# Antibody Fv design against LexA

The target was the repressor LexA from Bacillales.

Target sequence: MFAKRLKLLRKQRNMSMKEVADHVGVAKSTYAGYESGYRQPTLETIQSIAKKLSTTSDYLLGLTEEYDPTQQNTNAREFLNYTQLHWDGVPLEEEDLQLIRQLLERVVRDRSHSQ

Starting Fv, numbered sequentially along its heavy (H:) and light (L:) chains: VH: QVQLVQSGAEVKKPGSSVKVSCKASGGSFSEHMINWVRQAPGQGLEWMGGIVVLWRFTNYAQKFQGRVTITADKSTSTAYMELSSLRSEDTAVYYCARDASTDDEFRFAMDVWGQGTTVTVSS VL: QSVLTQPPSASGTPGQRVTISCSGSSSDSDDYDVNWYQQLPGTAPKLLIYDNNKRPSGVPDRFSGSKSGTSASLAISGLQSEDEADYYCAAMDYDIDETVFGGGIKLTVL

Modelled complex:
């Protein structure tokens, strides 16, 4: 499971074994051992690999089916509660955020009443 | 001073099985890959499969899948290769070989070889 | 499936430099890493070169390895009569996770 997930994700990211091995600080043959199952990495190495492959240690270890944590269903209400939002480097003030929240609430309410 | 010592020559009939042993002494065993490689008379080297004893991981060459079984006994530092449904073309010298792995580096290079075990398959 | 191809034989005279070739192919951007084995008559193989160009302890520096693209070479300088042996290249095929040997090359010292 772990070895197959490594190989699949690396190829999906269009990375060579050398690129991943260099990132985690191991020889290419050692990394190839991880992908074949002939060698098991340390927990710290697993974390480093997960960062490089844009995934989580939990996915690589088979604890979840979510392989890309950057693809999320973001709740817009929660996201707009951030106090440090900007538009192309221009900070959005609370007055701007309040206007945006009111617009979104109206749009969602209208969509809900129409069906 | 690592040595791999294999079991003695065997004469087998077609359709039978053979089990060759490979005992390691004078060095570490569990964390290394133990490979099995055969050589028919006048022919080249052919990888059959290998085992990493520490977590009992095995892999077999596709050609031998279903006929070869590789096992190990950590308490005796011994690996075994069993080849079933023997045919005359299985007549060969069978080698075990240890990879050159260390804690920090895994290599697919076989730096220690057993003496070989001749298996003759004849009717 | 990777195939490592070696010519069936080579020859040289004592003192010469001989180069033994091994060619293969790769199906992705990761090149195979080549190992070389010497097999003297009636003996088990012995590791000469690993990781394309590295020598284990005890292997004389007159043996050297190199690799360019899909082609690997073992060079033997100062050829000696005891170098008469079979030479095999080998690599791990990273797609199928199997070790593949070349067909071997018989080196004759004339």
């Amino acid at each position: 499971m772990f070895a197959k997930r490594l190989k699949l994700l690396r190829k999906q990211r269009n990375m060579s074994m050398k690129e991943v091995a260099d990132h985690v600080g191991v020889a290419k043959s050692t990394y190839a051992g991880y992908e074949s199952g002939y060698r098991q990495p340390t927990l710290e190495t697993i974390q480093s690999i997960a960062k490089k492959l844009s995934t989580t240690s939990d996915y690589l270890l088979g604890l979840t089916e979510e392989y890309d944590p950057t693809q999320q269903n973001t709740n817009a209400r929660e996201f707009l509660n951030y106090t440090q939002l900007h538009w192309d480097g221009v900070p959005l003030e609370e007055e701007d955020l309040q206007l945006i929240r009111q617009l979104l609430e109206r749009v969602v309410r209208d969509r809900s009443h129409s069906q | 001073q690592v040595q791999l010592v294999q079991s003695g020559a065997e004469v087998k009939k077609p359709g039978s099985s053979v089990k060759v042993s490979c005992k390691a002494s004078g060095g570490s065993f569990s964390e290394h890959m133990i490979n099995w490689v055969r050589q028919a008379p006048g022919q080249g080297l052919e990888w059959m499969g290998g085992i990493v004893v520490l977590w009992r991981f095995t892999n077999y060459a596709q050609k031998f899948q279903g006929r070869v079984t590789i096992t190990a006994d950590k308490s005796t530092s011994t690996a075994y290769m069993e080849l079933s449904s023997l045919r005359s073309e299985d007549t060969a010298v069978y080698y075990c070989a240890r990879d050159a792995s260390t804690d920090d580096e895994f290599r697919f290079a076989m730096d220690v070889w057993g003496q070989g075990t001749t298996v003759t398959v004849s009717s | 499936q990777s195939v490592l191809t070696q010519p069936p034989s080579a020859s040289g005279t004592p003192g010469q430099r001989v180069t033994i070739s091994c060619s293969g192919s790769s199906s992705d951007s990761d090149d195979y890493d080549v190992n070389w084995y010497q097999q003297l008559p009636g003996t088990a193989p012995k590791l000469l070169i690993y990781d394309n160009n590295k020598r284990p302890s005890g292997v004389p520096d007159r043996f050297s390895g190199s690799k360019s693209g899909t082609s690997a070479s073992l060079a033997i300088s100062g050829l000696q009569s005891e170098d008469e042996a079979d030479y095999y290249c080998a690599a791990m095929d990273y797609d199928i996770d199997e070790t593949v040997f070349g067909g071997g090359i018989k080196l004759t010292v004339l």

All structures and binding outcomes were computed predictions, not measurements.

## The Arg10 region and the Tyr38 loop

The first variant combined H:Glu105→Leu and L:Asp30→Leu. In the starting design, H:Glu105 only grazed target Ala27, Thr30 and Arg39. L:Asp30 formed a salt bridge with target Arg10, lay against Ser16 and Met17, and hydrogen-bonded to the backbone of Met17 and Lys18. Relative to this parent, the changes sharply lowered predicted affinity. No reliable pose emerged, possibly because leucine could not replace the aspartate's polar contacts.

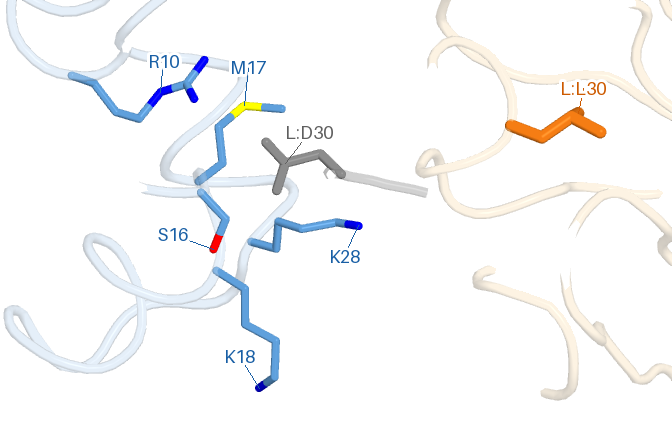
L:Asp30→Leu laid onto the parent's pose, with the old side chain gray, the new one orange, and target Arg10, Ser16, Met17 and Lys18 blue. Only one of the repeated predictions is pictured each time, with dashes for its possible hydrogen bonds; the text follows the consensus of the predictions, so the two can differ.

H:Phe57→Leu came with L:Ser29→Ala. The phenylalanine rested on target Ser36, Gly37 and Tyr38, while the serine brushed Ser16. After these changes, the binder was predicted to hold the target more loosely than the parent did. Its placement was uncertain, but leucine may have covered this surface less well than a flat ring.

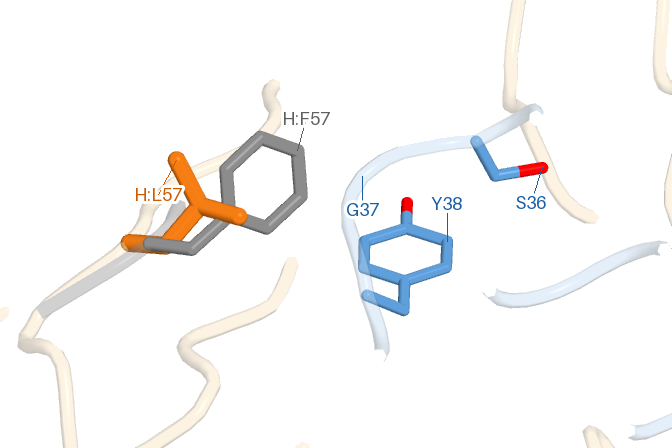
H:Phe57→Leu beside target Ser36, Gly37 and Tyr38.

L:Asp33→Thr and L:Tyr94→Thr replaced an aspartate paired with target Lys28 and a tyrosine that contacted Met17 and Ala32 and bonded to Lys7 through its backbone. For this variant, modelled affinity declined. The Lys28 salt bridge disappeared, and L:Thr94 kept Lys7 and Met17 but missed Ala32. L:Asp30 also left target Ser16 and Met17. Lost charge and lost bulk could each have contributed.

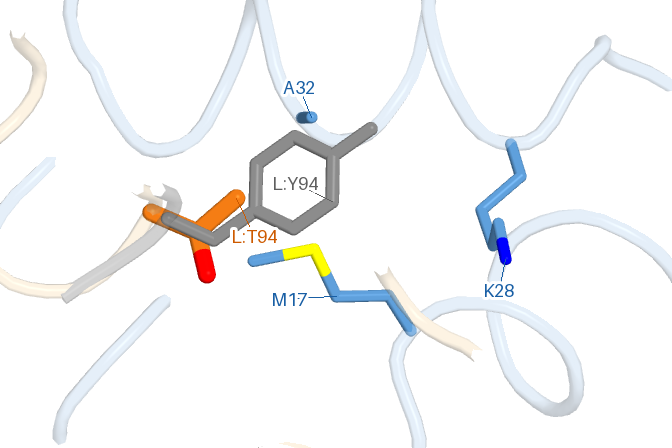
L:Tyr94→Thr with target Met17, Lys28 and Ala32.

H:Glu105→Gln and L:Asp97→Gln neutralized the lightly engaged glutamate and an aspartate that formed a salt bridge with target Lys7, touched Ser36 and bonded to Tyr38 through its backbone. With the parent as the baseline, the pair lowered computed affinity. L:Gln97 retained only Ser36, and H:Gln105 stayed peripheral, making the lost light-chain bonds the likelier cause.

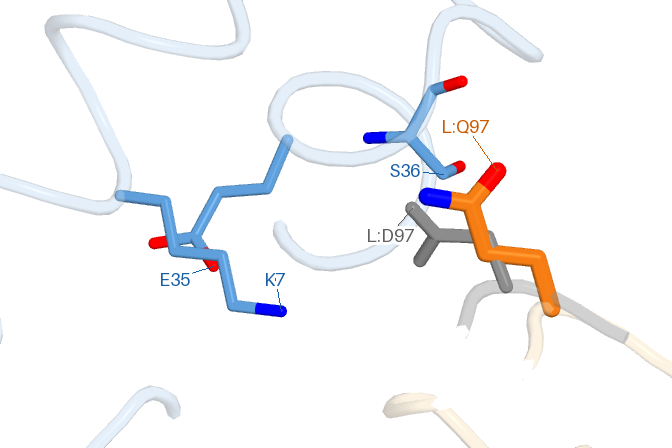
L:Asp97→Gln near target Lys7, Glu35 and Ser36.

## CDR-H3 and the surface around Thr30

H:Glu105→Tyr and L:Met92→Tyr put rings at marginal contacts, the glutamate near target Ala27, Thr30 and Arg39 and the methionine near Tyr38. The resulting binder was expected to grip more loosely than the parent. Crowding was possible, but there was no dependable pose to explain the result.

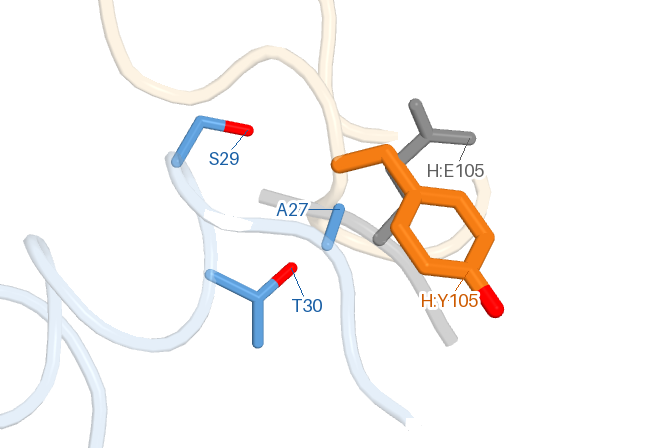
H:Glu105→Tyr laid onto the parent's pose, with target Ala27, Ser29 and Thr30.

H:Asp104→Gly was paired with H:Arg107→Tyr. The aspartate skimmed target Thr30 and Arg39, and the arginine skimmed Ser29. Predicted affinity improved, and this variant became the parent. Neither new residue made much contact, but H:Glu105 now settled against target Val26 and hydrogen-bonded to Thr30 and the Ala27 backbone. L:Asp30 lost its bond to target Lys18. Glycine's flexibility may have let CDR-H3 seat the glutamate, although neither change was tested alone.

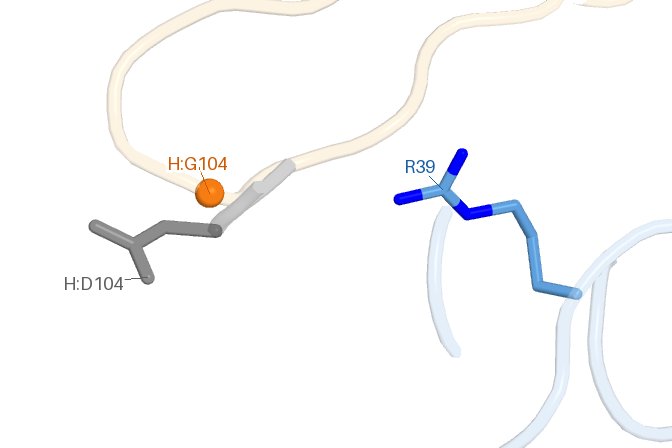
H:Asp104→Gly beside target Arg39.

Next came H:Phe106→Gln and L:Asp30→Trp. The phenylalanine lay against target Tyr38 and Arg39, with its backbone bonded to Ser29 and Thr30. In this parent, the aspartate only grazed target Lys28. The changes kept predicted affinity near baseline, and neither was retained. H:Gln106 still bonded to Ser29 and Thr30 through its backbone and gained a hydrogen bond to Arg39, perhaps offsetting the lost Tyr38 contact. L:Trp30 found no steady partner, but there had been little to lose there.

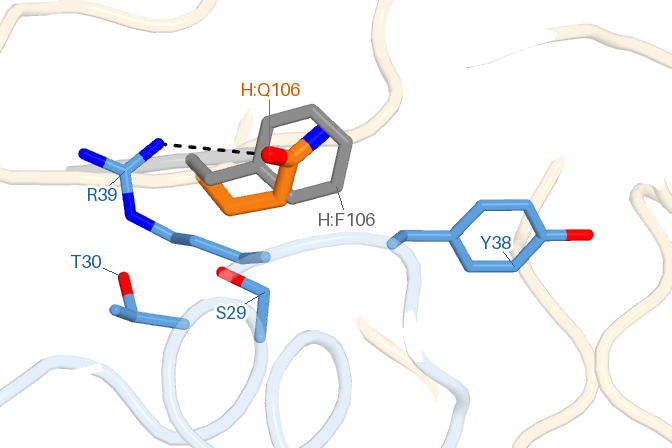
H:Phe106→Gln among target Ser29, Thr30, Tyr38 and Arg39.

## CDR-H2 and its neighbouring loops

H:Trp55→Tyr and L:Met92→Phe changed a tryptophan lying on target Arg39 and Gln40 and a methionine that now rested on Tyr38. The binder was modelled as holding on about as tightly as the parent, which stayed in place. Both replacements preserved those contacts, and L:Phe92 also reached target Ser36. Target Arg39 gained bonds to H:Asp99 and H:Ser101, while L:Asp97 lost its backbone bond to Tyr38, so gains and losses may have cancelled.

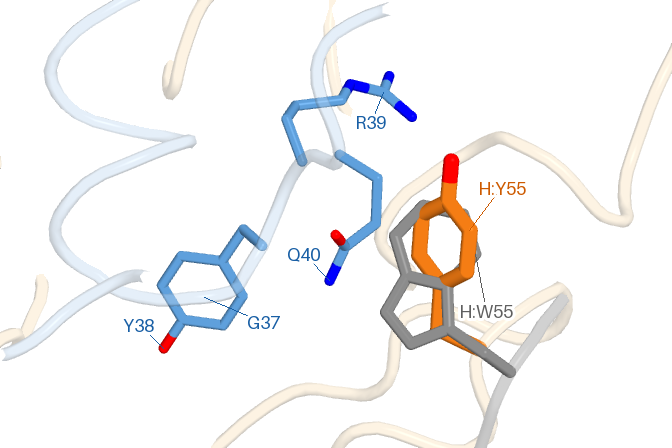
H:Trp55→Tyr with target Gly37, Tyr38, Arg39 and Gln40.

H:Phe57→Trp and H:Glu105→Met replaced the ring on target Gly37 and Tyr38 and the glutamate bonded to Ala27 and Thr30. For this variant, computed affinity declined steeply. No trustworthy pose was obtained. Methionine could not have reproduced the carboxylate's hydrogen bonds, and the larger ring may also have fitted poorly.

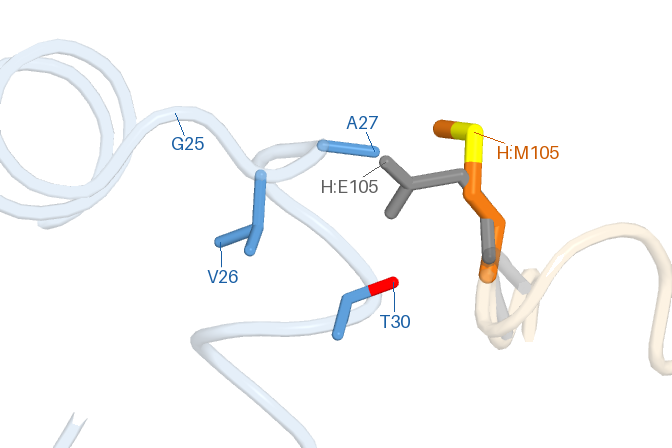
H:Glu105→Met laid onto the parent's pose, with target Gly25, Val26, Ala27 and Thr30.

H:Phe57→Asn and H:Glu105→Trp altered the same contacts, with a small polar group in place of the ring and a large ring in place of the acid. Against the parent, they greatly lowered predicted affinity. The complex could not be placed with confidence, leaving the loss of aromatic packing and hydrogen bonding as a plausible explanation only.

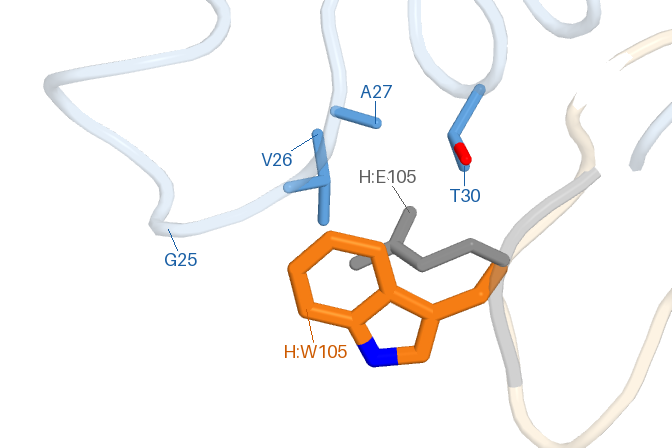
H:Glu105→Trp near target Gly25, Val26, Ala27 and Thr30.

## The Met17 patch and the Gly37 turn

H:Val53→Ala accompanied L:Asp30→Glu. The valine had no stable target contact, and the aspartate just reached target Lys28. After these changes, the binder was predicted to hold on more tightly, and it became the parent. L:Glu30 formed a salt bridge with target Arg10, lay against Ser16 and Met17, and bonded to the Met17 backbone, much as aspartate had at the start. Its extra reach may have helped recover this site. H:Ala53 remained out of contact, though an indirect effect was possible.

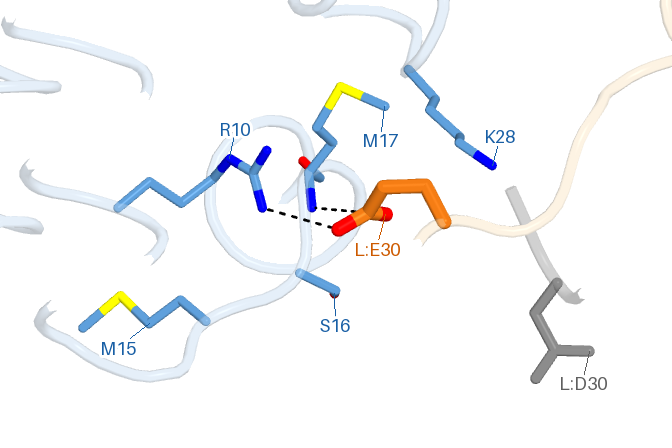
L:Asp30→Glu with the earlier binder laid onto the variant's pose, beside target Arg10, Ser16, Met17 and Lys28.

H:Phe57→Tyr and H:Glu105→Pro changed the ring covering target Ser36 to Tyr38 and the glutamate engaging Val26, Ala27 and Thr30. Modelled affinity for this variant fell sharply. H:Tyr57 kept its packing and added a hydrogen bond to the Ser36 backbone. H:Pro105 merely rested on Ala27, and H:Phe106 lost its backbone-to-backbone bond with Thr30. Proline, which restricts the backbone and lacks both an amide hydrogen and a polar side chain, was the likelier cause.

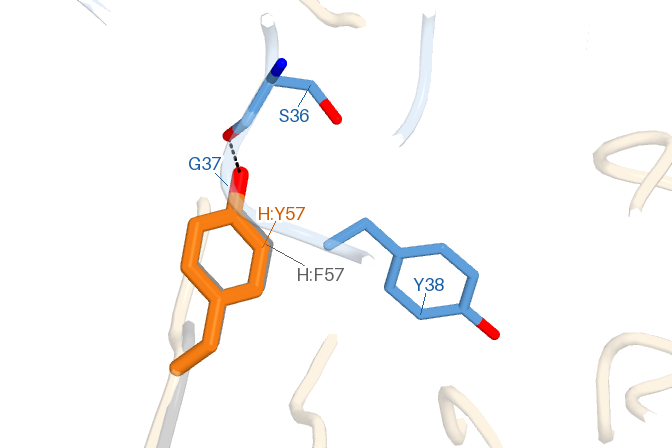
H:Phe57→Tyr beside target Ser36, Gly37 and Tyr38.

L:Glu30→Asp and L:Tyr94→Phe shortened the acid paired with target Arg10 and removed the hydroxyl from a ring touching Met17, Lys28 and Ala32. Together they lowered expected affinity relative to the parent. L:Asp30 made the same contacts as glutamate, so the longer side chain was not essential for reaching Arg10. L:Phe94 lost only Lys28. The hydroxyl may have mattered, but the contacts explained little.

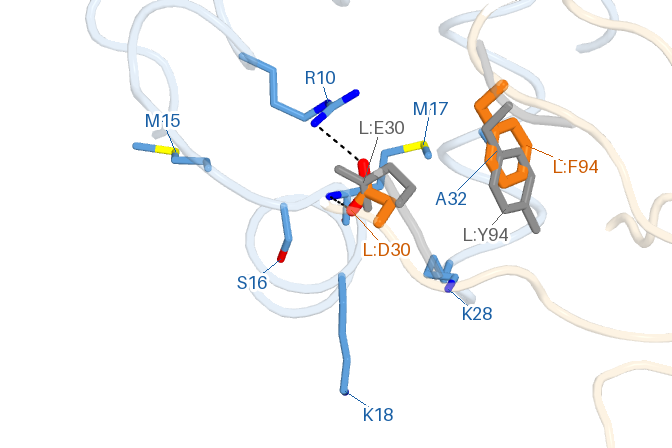
L:Glu30→Asp and L:Tyr94→Phe with target Arg10, Met17, Lys28 and Ala32.

H:Phe57→Ser and L:Glu30→Thr put small hydroxyl-bearing residues in place of the ring on target Ser36 to Tyr38 and the acid at Arg10, Ser16 and Met17. The binder's predicted hold was looser than the parent's. H:Ser57 touched Tyr38 and bonded to the Gly37 backbone, but H:Trp55 slipped off Tyr38 and Arg39, and L:Thr30 had no lasting contact. Reduced packing and the missing salt bridge probably outweighed the new bond.

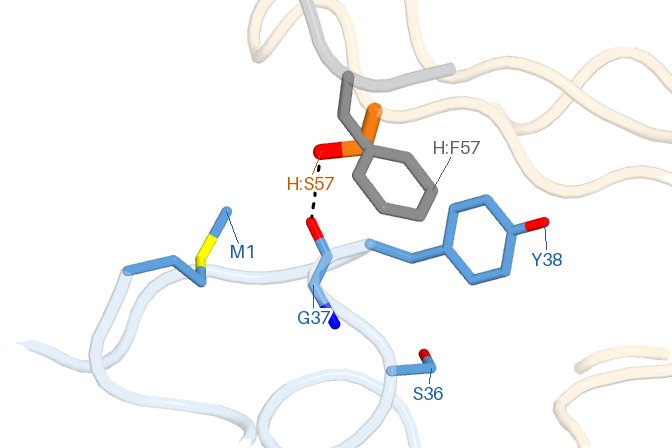
H:Phe57→Ser near target Ser36, Gly37 and Tyr38.

## Side chains around Tyr38 and Arg39

H:Trp55→Tyr was also tried with L:Asp28→Asn. The tryptophan now spanned target Tyr38, Arg39 and Gln40 and bonded to the Gly37 backbone, whereas the aspartate had no consistent contact. Computed affinity held steady, and the parent was kept. H:Tyr55 preserved the packing without the Gly37 bond, suggesting that aromatic surface mattered more here than that bond.

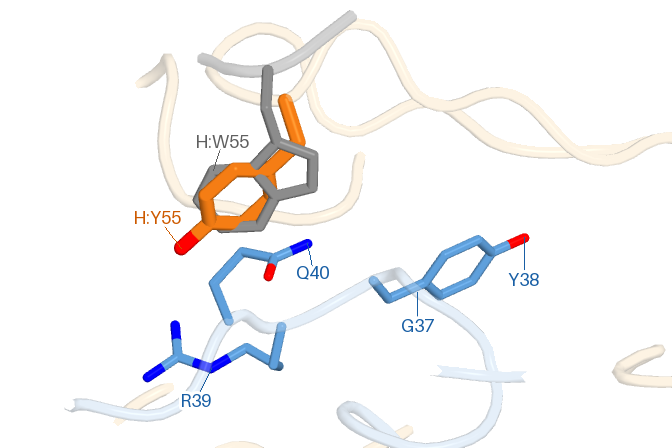
H:Trp55→Tyr alongside target Gly37, Tyr38, Arg39 and Gln40.

H:Met33→Phe and H:Phe106→Tyr changed residues that both lay against target Tyr38. H:Phe106 also contacted Arg39 and bonded through its backbone to Ser29 and Thr30. With the parent as the baseline, the pair raised predicted affinity and was carried forward. Both new rings kept these contacts, and H:Tyr106 added packing against Thr30, although H:Trp55 left Tyr38. A snugger aromatic fit was a possible reason, but neither change could be credited alone.

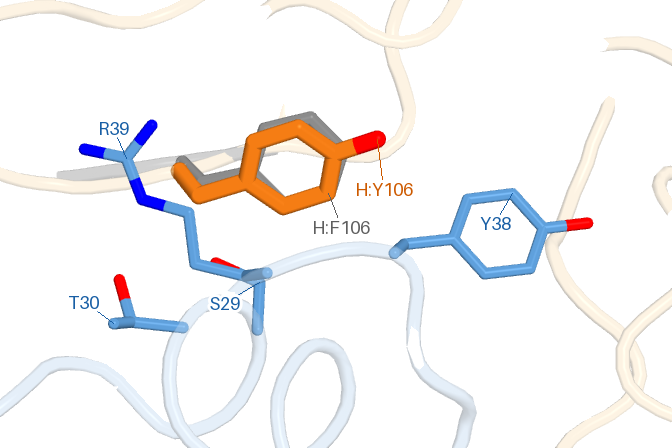
H:Phe106→Tyr among target Ser29, Thr30, Tyr38 and Arg39.

## The whole interface

That variant was the best overall, carrying H:Met33→Phe, H:Val53→Ala, H:Asp104→Gly, H:Phe106→Tyr, H:Arg107→Tyr and L:Asp30→Glu. It was predicted to bind far better than the starting design, with moderate confidence in the modelled interface.

Final Fv: VH: QVQLVQSGAEVKKPGSSVKVSCKASGGSFSEHFINWVRQAPGQGLEWMGGIVALWRFTNYAQKFQGRVTITADKSTSTAYMELSSLRSEDTAVYYCARDASTDGEYYFAMDVWGQGTTVTVSS VL: QSVLTQPPSASGTPGQRVTISCSGSSSDSEDYDVNWYQQLPGTAPKLLIYDNNKRPSGVPDRFSGSKSGTSASLAISGLQSEDEADYYCAAMDYDIDETVFGGGIKLTVL

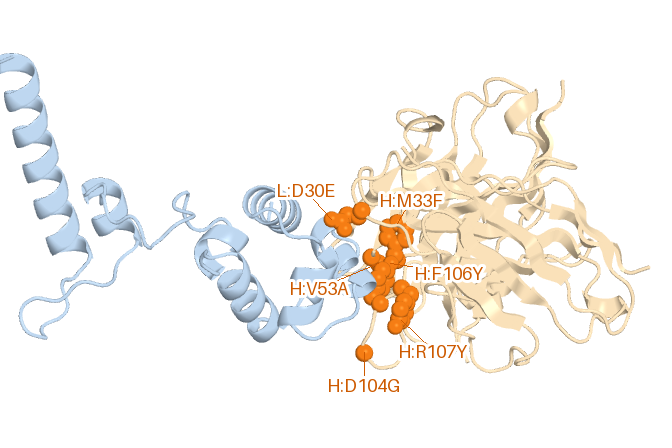
The final complex, with the target pale blue, the binder pale orange, and side chains that differ from the start as orange spheres.

The predictions favored a largely aromatic surround for target Tyr38 and its loop, built from H:Phe33, H:Trp55, H:Phe57, H:Tyr106 and H:Phe108, with support from H:Val52, L:Met92 and a hydrogen bond from H:Asn59. Tyrosine was tolerated at H:55, as was glutamine at H:106, where the backbone supplied the bonds to target Ser29 and Thr30. In CDR-H3 they favored H:Gly104 and H:Tyr107 together, with H:Glu105 bonded to target Ala27 and Thr30.

On the light chain, they favored acids facing the target's basic residues: L:Glu30 at Arg10, L:Asp33 at Lys28 and L:Asp97 at Lys7, with L:Tyr94 covering Met17 and Ala32. They disfavored neutralizing those acids while paired, trimming L:Tyr94, and every variant that replaced H:Phe57 or H:Glu105. Because all changes came in pairs, these preferences at individual positions remained inferences.